Interviewer: The target is an Hpt domain-containing protein from Pseudovibrio, or possibly one domain of it: MTVQKMDWSHLDRVTFGDASLQKQVLTMFCDQARDFIEQLRVVNASDEAVTILHTLKGSSRGIGANDLADFVEEEEMRCLAGEMIRLDDLFAEIRVVCEIIEGKAAS

The starting nanobody, numbered sequentially along its chain, is: EVQLVESGGGLVQPGGSLRLSCAASGFTVGSYFMSWVRQAPGKGLEWVSYIWPFINVANYADSVKGRFTISRDNSKNTLYLQMNSLRAEDTASYYCAREGYSGDEPEVWGQGTLVTVSS

Computed backbone of the complex, before any changes:
């Protein structure tokens, strides 16, 4: 089984190869993820946190960030079980994906 | 049980309009990647539109861009495809689908609704 930070072929397929749309949805993802981290610093281990993690999981899978989505799913499950979200680890995982995204967009 | 049920197909003249509906049960349409897929008689599957989870972003194949509009109504848990300026080549069975993320094949298909564009 091959583990990838970004599944670019998935993104190409769901965008019909539209580079402008790809840039739009990737930018929206990184903005959304940064906002979610700030919210999670306030509401950790709550029903609000579960909702945020559920959304982040789906958005991550939507752009092809499957490793991140799997990590977020684990945090969602921990939060549902009453455990605290590992926020520093989550932030690090998001940063890796967004650095890849923003590095690819640099020109 | 997860289900998708399409409706709204029928016979329409070239240049006409038709709106397809896809009623979902067992999940929330707004939380998943959803698509419309068509199959013309004797042809393979053609993805015509996607709508993205959680955000108001939709995209289209070149063959339908500018003529078709995908949308969803979360309060009714329903996906729509508005089809305008219909052409004979749009004749097909139309399926709504819940897309998976680990393969090429959708996780859930509807049973389809037939659209026939003919004089």
């Amino acid at each position: 089984m091959t583990v990838q930070k970004m599944d670019w072929s998935h993104l190409d397929r769901v965008t019909f190869g539209d580079a402008s749309l790809q840039k739009q949805v990737l930018t929206m993802f990184c903005d959304q993820a940064r906002d979610f981290i700030e919210q999670l610093r306030v509401v950790n281990a709550s029903d609000e946190a579960v909702t945020i993690l559920h959304t982040l999981k789906g958005s991550s899978r939507g752009i092809g960030a499957n490793d991140l989505a799997d990590f977020v799913e684990e945090e969602e499950m921990r939060c549902l079980a009453g455990e605290m979200i590992r926020l520093d680890d989550l932030f690090a995982e998001i940063r890796v994906v967004c650095e890849i995204i923003e590095g690819k967009a640099a020109s | 049980e997860v289900q998708l049920v399409e409706s709204g197909g029928g016979l329409v003249q070239p240049g006409g309009s038709l709106r397809l509906s896809c009623a979902a049960s067992g999940f929330t349409v707004g939380s998943y990647f959803m698509s419309w897929v068509r199959q013309a008689p004797g042809k393979g599957l053609e993805w015509v539109s996607y709508i993205w989870p959680f955000i108001n972003v939709a995209n289209y194949a070149d063959s339908v861009k500018g003529r078709f509009t995908i949308s969803r109504d979360n309060s009714k848990n329903t996906l729509y495809l508005q089809m305008n300026s219909l052409r004979a080549e749009d004749t097909a069975s139309y399926y709504c689908a819940r897309e998976g993320y680990s393969g090429d094949e959708p996780e859930v298909w509807g049973q389809g609704t037939l659209v026939t564009v003919s004089s």

How does it sit?

Designer: CDR2 makes most of the contacts, lying across mainly helical target surface that includes Val14, Met28 and Gly58. The nanobody's framework residues Trp47 and Ala61 meet the target's loop residue Phe16, while Glu99 in CDR3 pairs with target Arg13. All structures and binding effects here are computed, not measured.

Interviewer: The first candidate changes CDR2: Phe54 to His and Asn59 to Ser. Phe54 touches target His54, Thr55 and Gly58; Asn59 hydrogen-bonds to target Val14's backbone and touches Phe16 and Leu21. Does recognition improve?

Designer: Yes, predicted recognition improves, and both substitutions carry forward. The histidine keeps Thr55 and Gly58. The serine keeps the hydrogen bond and trades Leu21 for Thr15, perhaps fitting more comfortably beside the backbone.

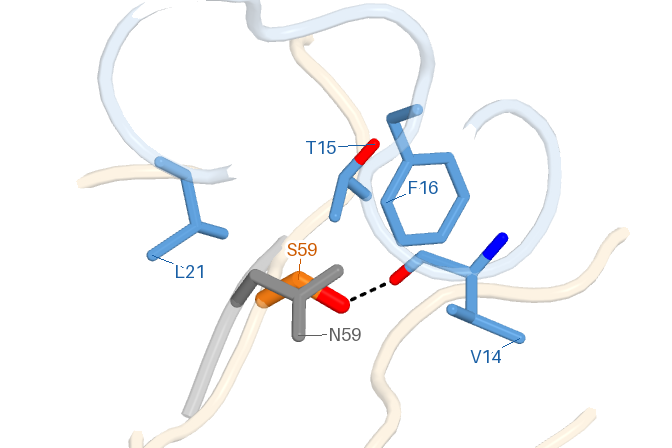
Asn59 to Ser, old side chain gray and new orange, with target Val14, Thr15, Phe16 and Leu21 in blue. These views use one predicted model apiece and draw its polar contacts as dashes; the description keeps to bonds found in a majority of the models.

Interviewer: Is the binder improved by Tyr50 to Pro and Pro53 to Phe? Tyr50 rests on target Val14 and Phe16; Pro53 grazes target Gly58 and Ser59.

Designer: It appears not; predicted binding is far worse, with no reliable placement on the target. Moving a proline may distort CDR2.

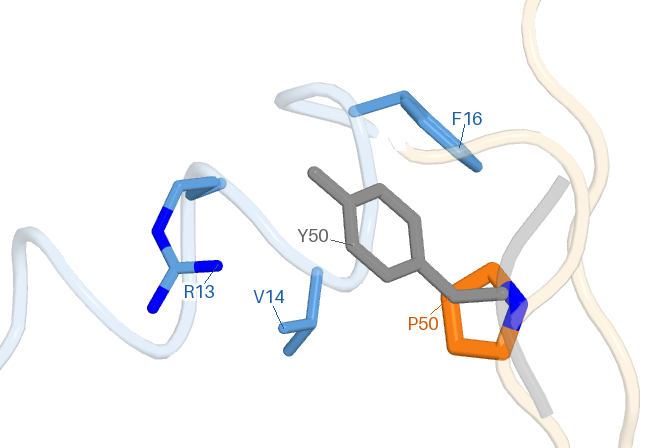
Tyr50 to Pro, with target Arg13, Val14 and Phe16.

Interviewer: In CDR1, Ser31 hydrogen-bonds to target His54, and Phe33 touches target His10 and Val14. Are Ser31 to Gly and Phe33 to Tyr predicted to tighten binding enough to be worth synthesizing?

Designer: No, that candidate is predicted to bind worse. Tyr33 meets Val14 and Gly62, but glycine loses the hydrogen bond, a plausible cost.

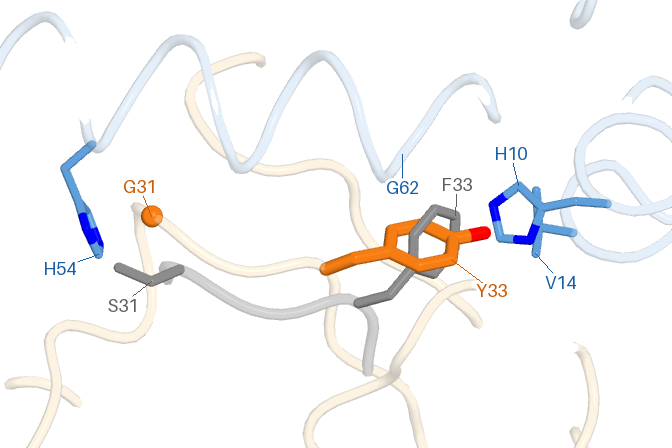
Phe33 to Tyr and Ser31 to Gly, with target His10, Val14, His54 and Gly62.

Interviewer: Would Phe33 to Met with Trp52 to Phe hold more firmly? Trp52, in CDR2, covers target Val14, Thr15 and Val25.

Designer: Yes, much more firmly in the prediction, making this the best design so far. Met33 touches Val14 and Gly62. Phe52 keeps the tryptophan's partners and adds Leu11 and Gly62, and the nanobody's Pro53 also reaches Gly62. Slimmer hydrophobic side chains may let the surfaces settle closer, though I can't divide the credit.

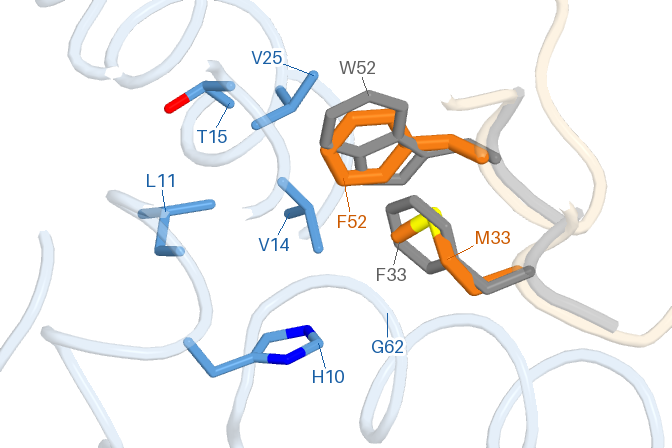
Trp52 to Phe and Phe33 to Met, with target Leu11, Val14, Thr15, Val25 and Gly62.

Interviewer: Would His54 to Arg and Gly103 to Ser strengthen that grip? The histidine lies on target Thr55 and Gly58; Gly103, in CDR3, brushes target Arg13.

Designer: No, the modelled grip weakens. Ser103's backbone hydrogen-bonds to Arg13, but the arginine at 54 loses Gly58, perhaps lying less snugly than a flat ring.

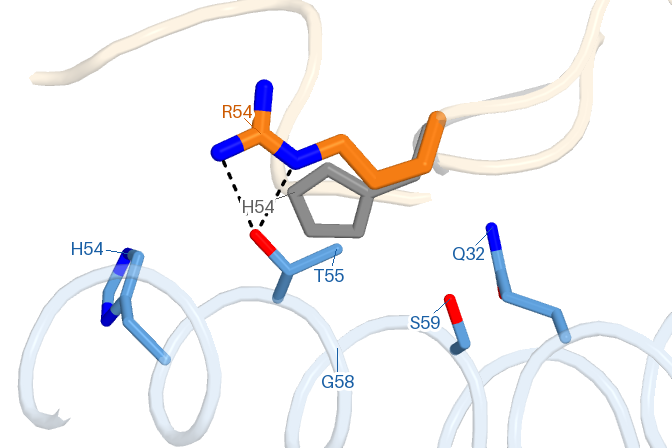
His54 to Arg, with target Thr55 and Gly58.

Interviewer: Does His54 to Gln with Val57 to Trp improve recognition? Val57, in CDR2, sits against target Leu21, Val25 and Met28.

Designer: No, predicted recognition worsens sharply. Gln54 keeps the histidine's partners and Trp57 adds Thr15, so the contacts don't explain it. Tryptophan may be too bulky here.

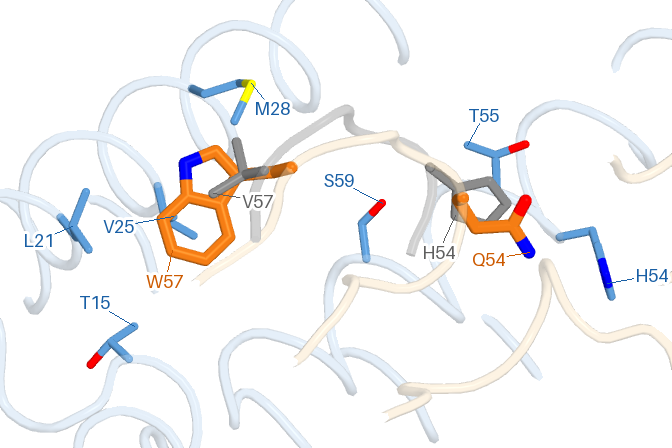
Val57 to Trp and His54 to Gln, with target Thr15, Leu21, Val25, Met28 and Thr55.

Interviewer: Next door, Ile55 touches target Met28 and Asn56 has no lasting contact. Is the binder improved by Ile55 to Leu and Asn56 to Asp?

Designer: It appears not; predicted binding hardly changes, and neither is kept. Leu55 adds Phe29 and Asp56 grazes Met28. Exchanging similar hydrophobes probably preserves the fit.

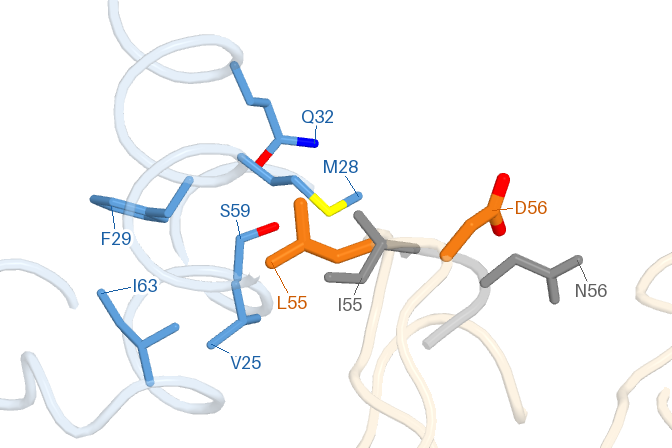
Ile55 to Leu and Asn56 to Asp, with target Met28 and Phe29.

Interviewer: Are Ser31 to Val and Pro53 to Asn worth making? Ser31 has its bond to target His54, and Pro53 rests on target Gly58 and Gly62.

Designer: No, binding is expected to worsen. Val31 touches His54 without bonding, and Asn53 bonds to Gly58's backbone but leaves Gly62. The lost hydroxyl or proline's rigidity could matter.

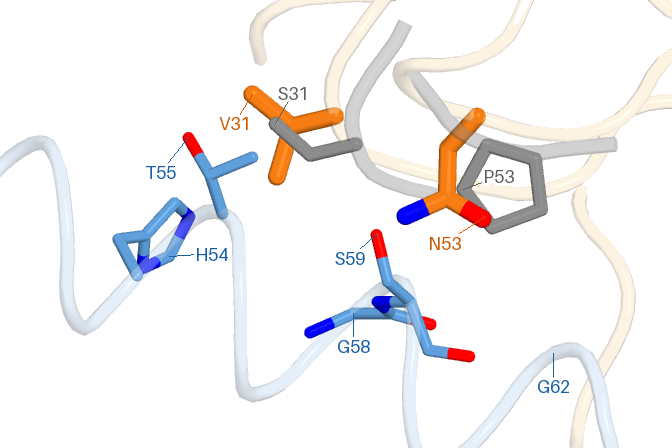
Pro53 to Asn and Ser31 to Val, with target His54, Gly58 and Gly62.

Interviewer: Would Met33 to Gly and Ser59 to Asn hold more firmly? Met33 covers target Val14 and Gly62; the serine bonds to Val14's backbone and touches Thr15 and Phe16.

Designer: No, far less firmly in the model. Gly33 makes no lasting contact, probably leaving a gap. Asn59 bonds to Thr15's backbone instead, and the nanobody's Tyr50 and Ala61 lose Phe16, although Glu99 regains its salt bridge to Arg13.

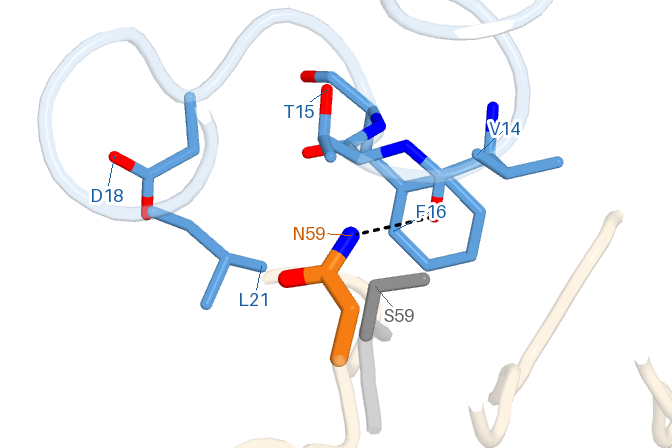
Ser59 to Asn, with target Val14, Thr15, Phe16 and Leu21.

Interviewer: Would Pro53 to Arg and Ser59 to Asp, at the target's glycines and Val14 respectively, strengthen the grip?

Designer: No, the predicted grip is far weaker, with no dependable binding arrangement. Both put charges against uncharged surface, where shedding water is probably costly.

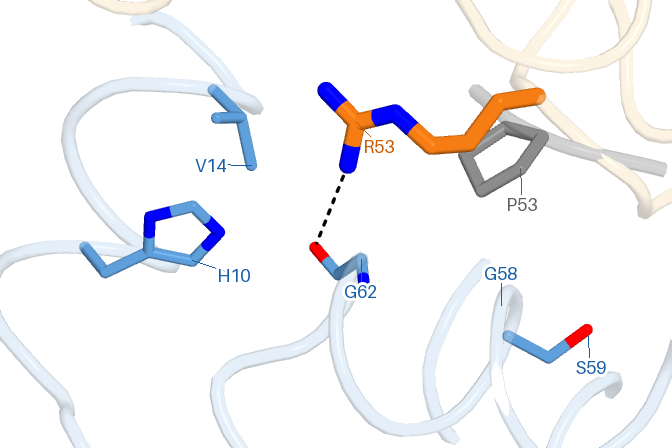
Pro53 to Arg, with target Gly58, Ser59 and Gly62.

Interviewer: Tyr50 and Ser59 both contact target Val14 and Phe16. Do Tyr50 to Gln and Ser59 to Thr improve recognition?

Designer: No, computed recognition is much worse. Thr59 keeps the hydrogen bond and adds Leu21, but Gln50 loses Phe16. That suggests the aromatic contact matters, though threonine's extra methyl could also crowd the site.

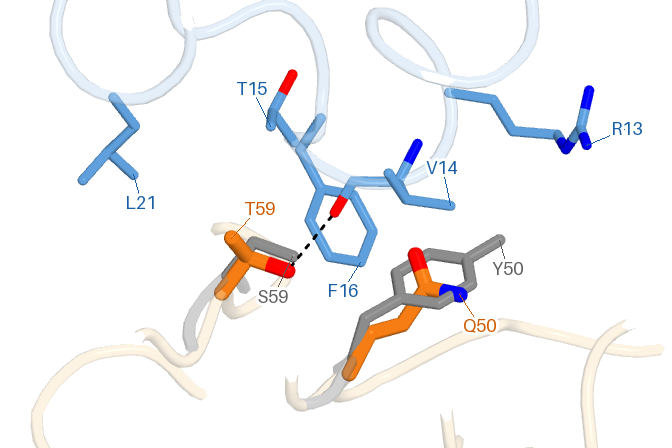
Ser59 to Thr and Tyr50 to Gln, with target Val14, Thr15, Phe16 and Leu21.

Interviewer: Is the binder improved by His54 to Leu, at target Thr55 and Gly58, and Gly103 to Trp, beside target Arg13?

Designer: It appears not; predicted binding falls steeply. Leu54 leaves Gly58 for Gln32 and Phe36, while Trp103 only skims Arg13. Losing glycine's flexibility may also strain CDR3.

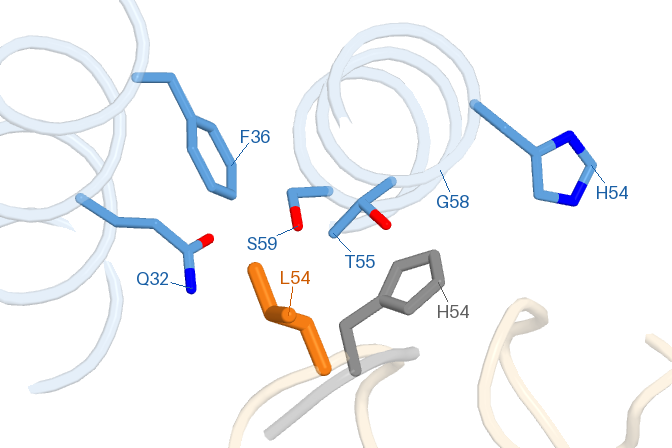
His54 to Leu, with target Gln32, Phe36, Thr55 and Gly58.

Interviewer: Are Met33 to Arg and Ser59 to Gly worth synthesizing? Both old residues contact target Val14.

Designer: No, that candidate is expected to bind far worse; no convincing complex emerges. Arginine brings charge to a hydrophobic contact and glycine removes the hydroxyl, so either could be responsible.

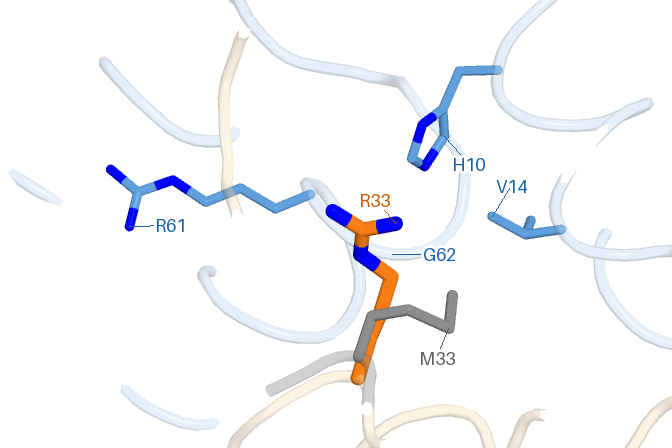
Met33 to Arg, with target His10, Val14, Arg61 and Gly62.

Interviewer: Would Pro53 to Asn, again at the target's glycines, with Ser59 to Gln, at Val14, hold more firmly?

Designer: No, much less firmly, by prediction. Asn53 bonds to target Ser59 and Thr55's backbone, but Gln59 loses the Val14 bond. The nanobody's Ser31 loses its bond too, and Trp47 leaves Phe16. The binder seems to shift, and a new salt bridge from its Glu107 to target Arg61 doesn't compensate.

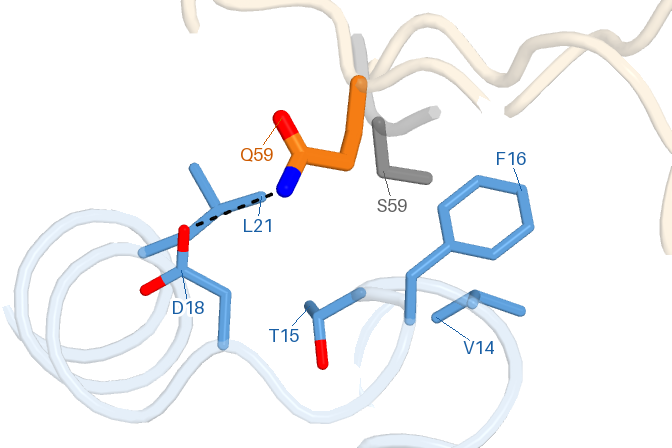
Ser59 to Gln, with target Val14, Thr15, Phe16 and Leu21.

Interviewer: In CDR3, Tyr101 leans on target Arg61 and bonds through its backbone to target Asn66. Would Tyr101 to Pro with Ser59 to Leu strengthen the grip?

Designer: No, the modelled grip weakens greatly. Pro101 retains both contacts. Leu59 cannot make the Val14 bond, Trp47 loses Phe16 and Phe52 loses Thr15, so I suspect the leucine.

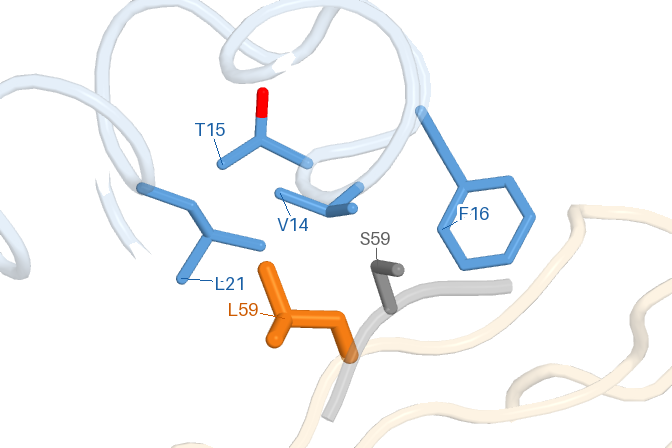
Ser59 to Leu, with target Val14, Thr15, Phe16 and Leu21.

Interviewer: At those same positions, do Ser59 to Asn and Tyr101 to Glu improve recognition?

Designer: No, predicted recognition worsens. Glu101 forms a salt bridge with target Arg61 but approaches the like charge of target Asp70, and Asn59 lacks the Val14 bond. Those costs may outweigh the gain.

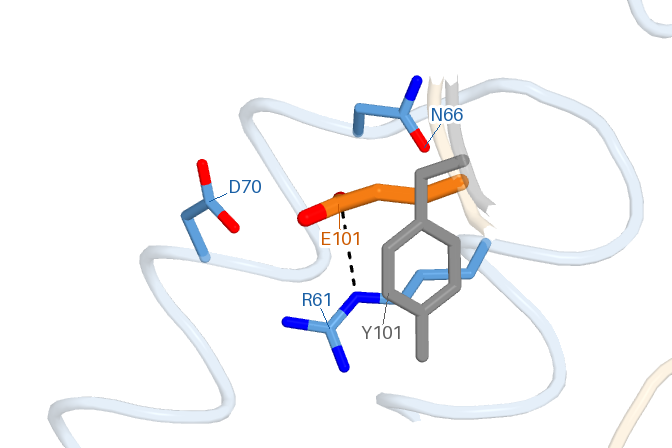
Tyr101 to Glu, with target Arg61, Asn66 and Asp70.

Interviewer: Is the binder improved by Tyr101 to Asp, at target Arg61 and Asn66, with Ser102 to Asp? Ser102 has no consistent contact.

Designer: It appears not; predicted binding is about the same. Asp101 pairs with Arg61 but loses Asn66, while Asp102's backbone bonds to Arg13. Gains and losses may cancel.

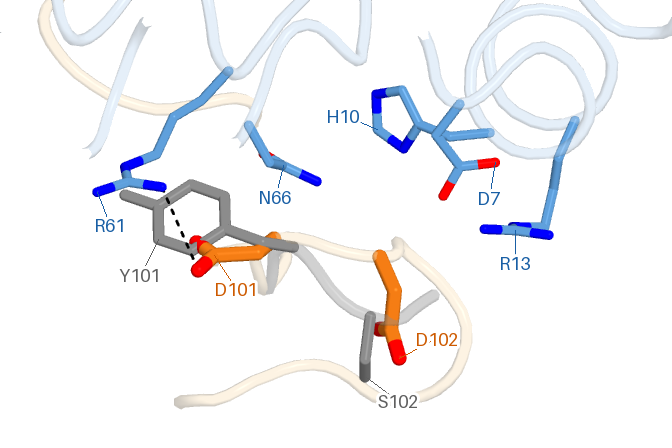
Tyr101 to Asp and Ser102 to Asp, with target Arg13, Arg61 and Asn66.

Interviewer: Which design comes out best overall?

Designer: The one carrying Phe33 to Met, Trp52 to Phe, Phe54 to His and Asn59 to Ser. It is predicted to bind far better than the start, with a confidently modelled interface: EVQLVESGGGLVQPGGSLRLSCAASGFTVGSYMMSWVRQAPGKGLEWVSYIFPHINVASYADSVKGRFTISRDNSKNTLYLQMNSLRAEDTASYYCAREGYSGDEPEVWGQGTLVTVSS

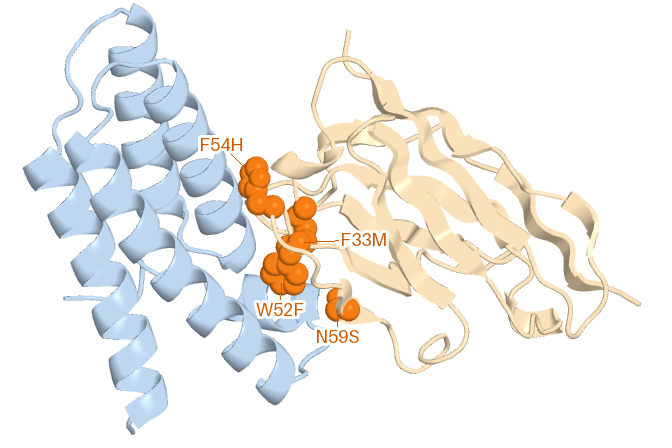
The final complex, target pale blue and binder pale orange, with side chains that differ from the start as orange spheres.

Interviewer: What does this target want from a binder?

Designer: The predictions favor moderately sized hydrophobes, Met33 and Phe52, over target Val14 and Gly62, with Val57 and Ile55 or leucine against target Met28. Around target Phe16, they favor the aromatic Tyr50 and Trp47, plus a small Ser59 bonding to Val14's backbone. Along the target's His54 to Gly62 stretch, they favor Ser31's hydroxyl, a compact Pro53 and the nanobody's His54 ring.

Substitutions came in pairs, so individual preferences are inferences. Still, the predictions argue against charge at binder positions 33, 53 and 59, extra bulk at 57, and replacing Ser59. Acidic residues at 101 and 102 appear tolerated, but added salt bridges bring no predicted gain over close packing around target Val14 and Phe16.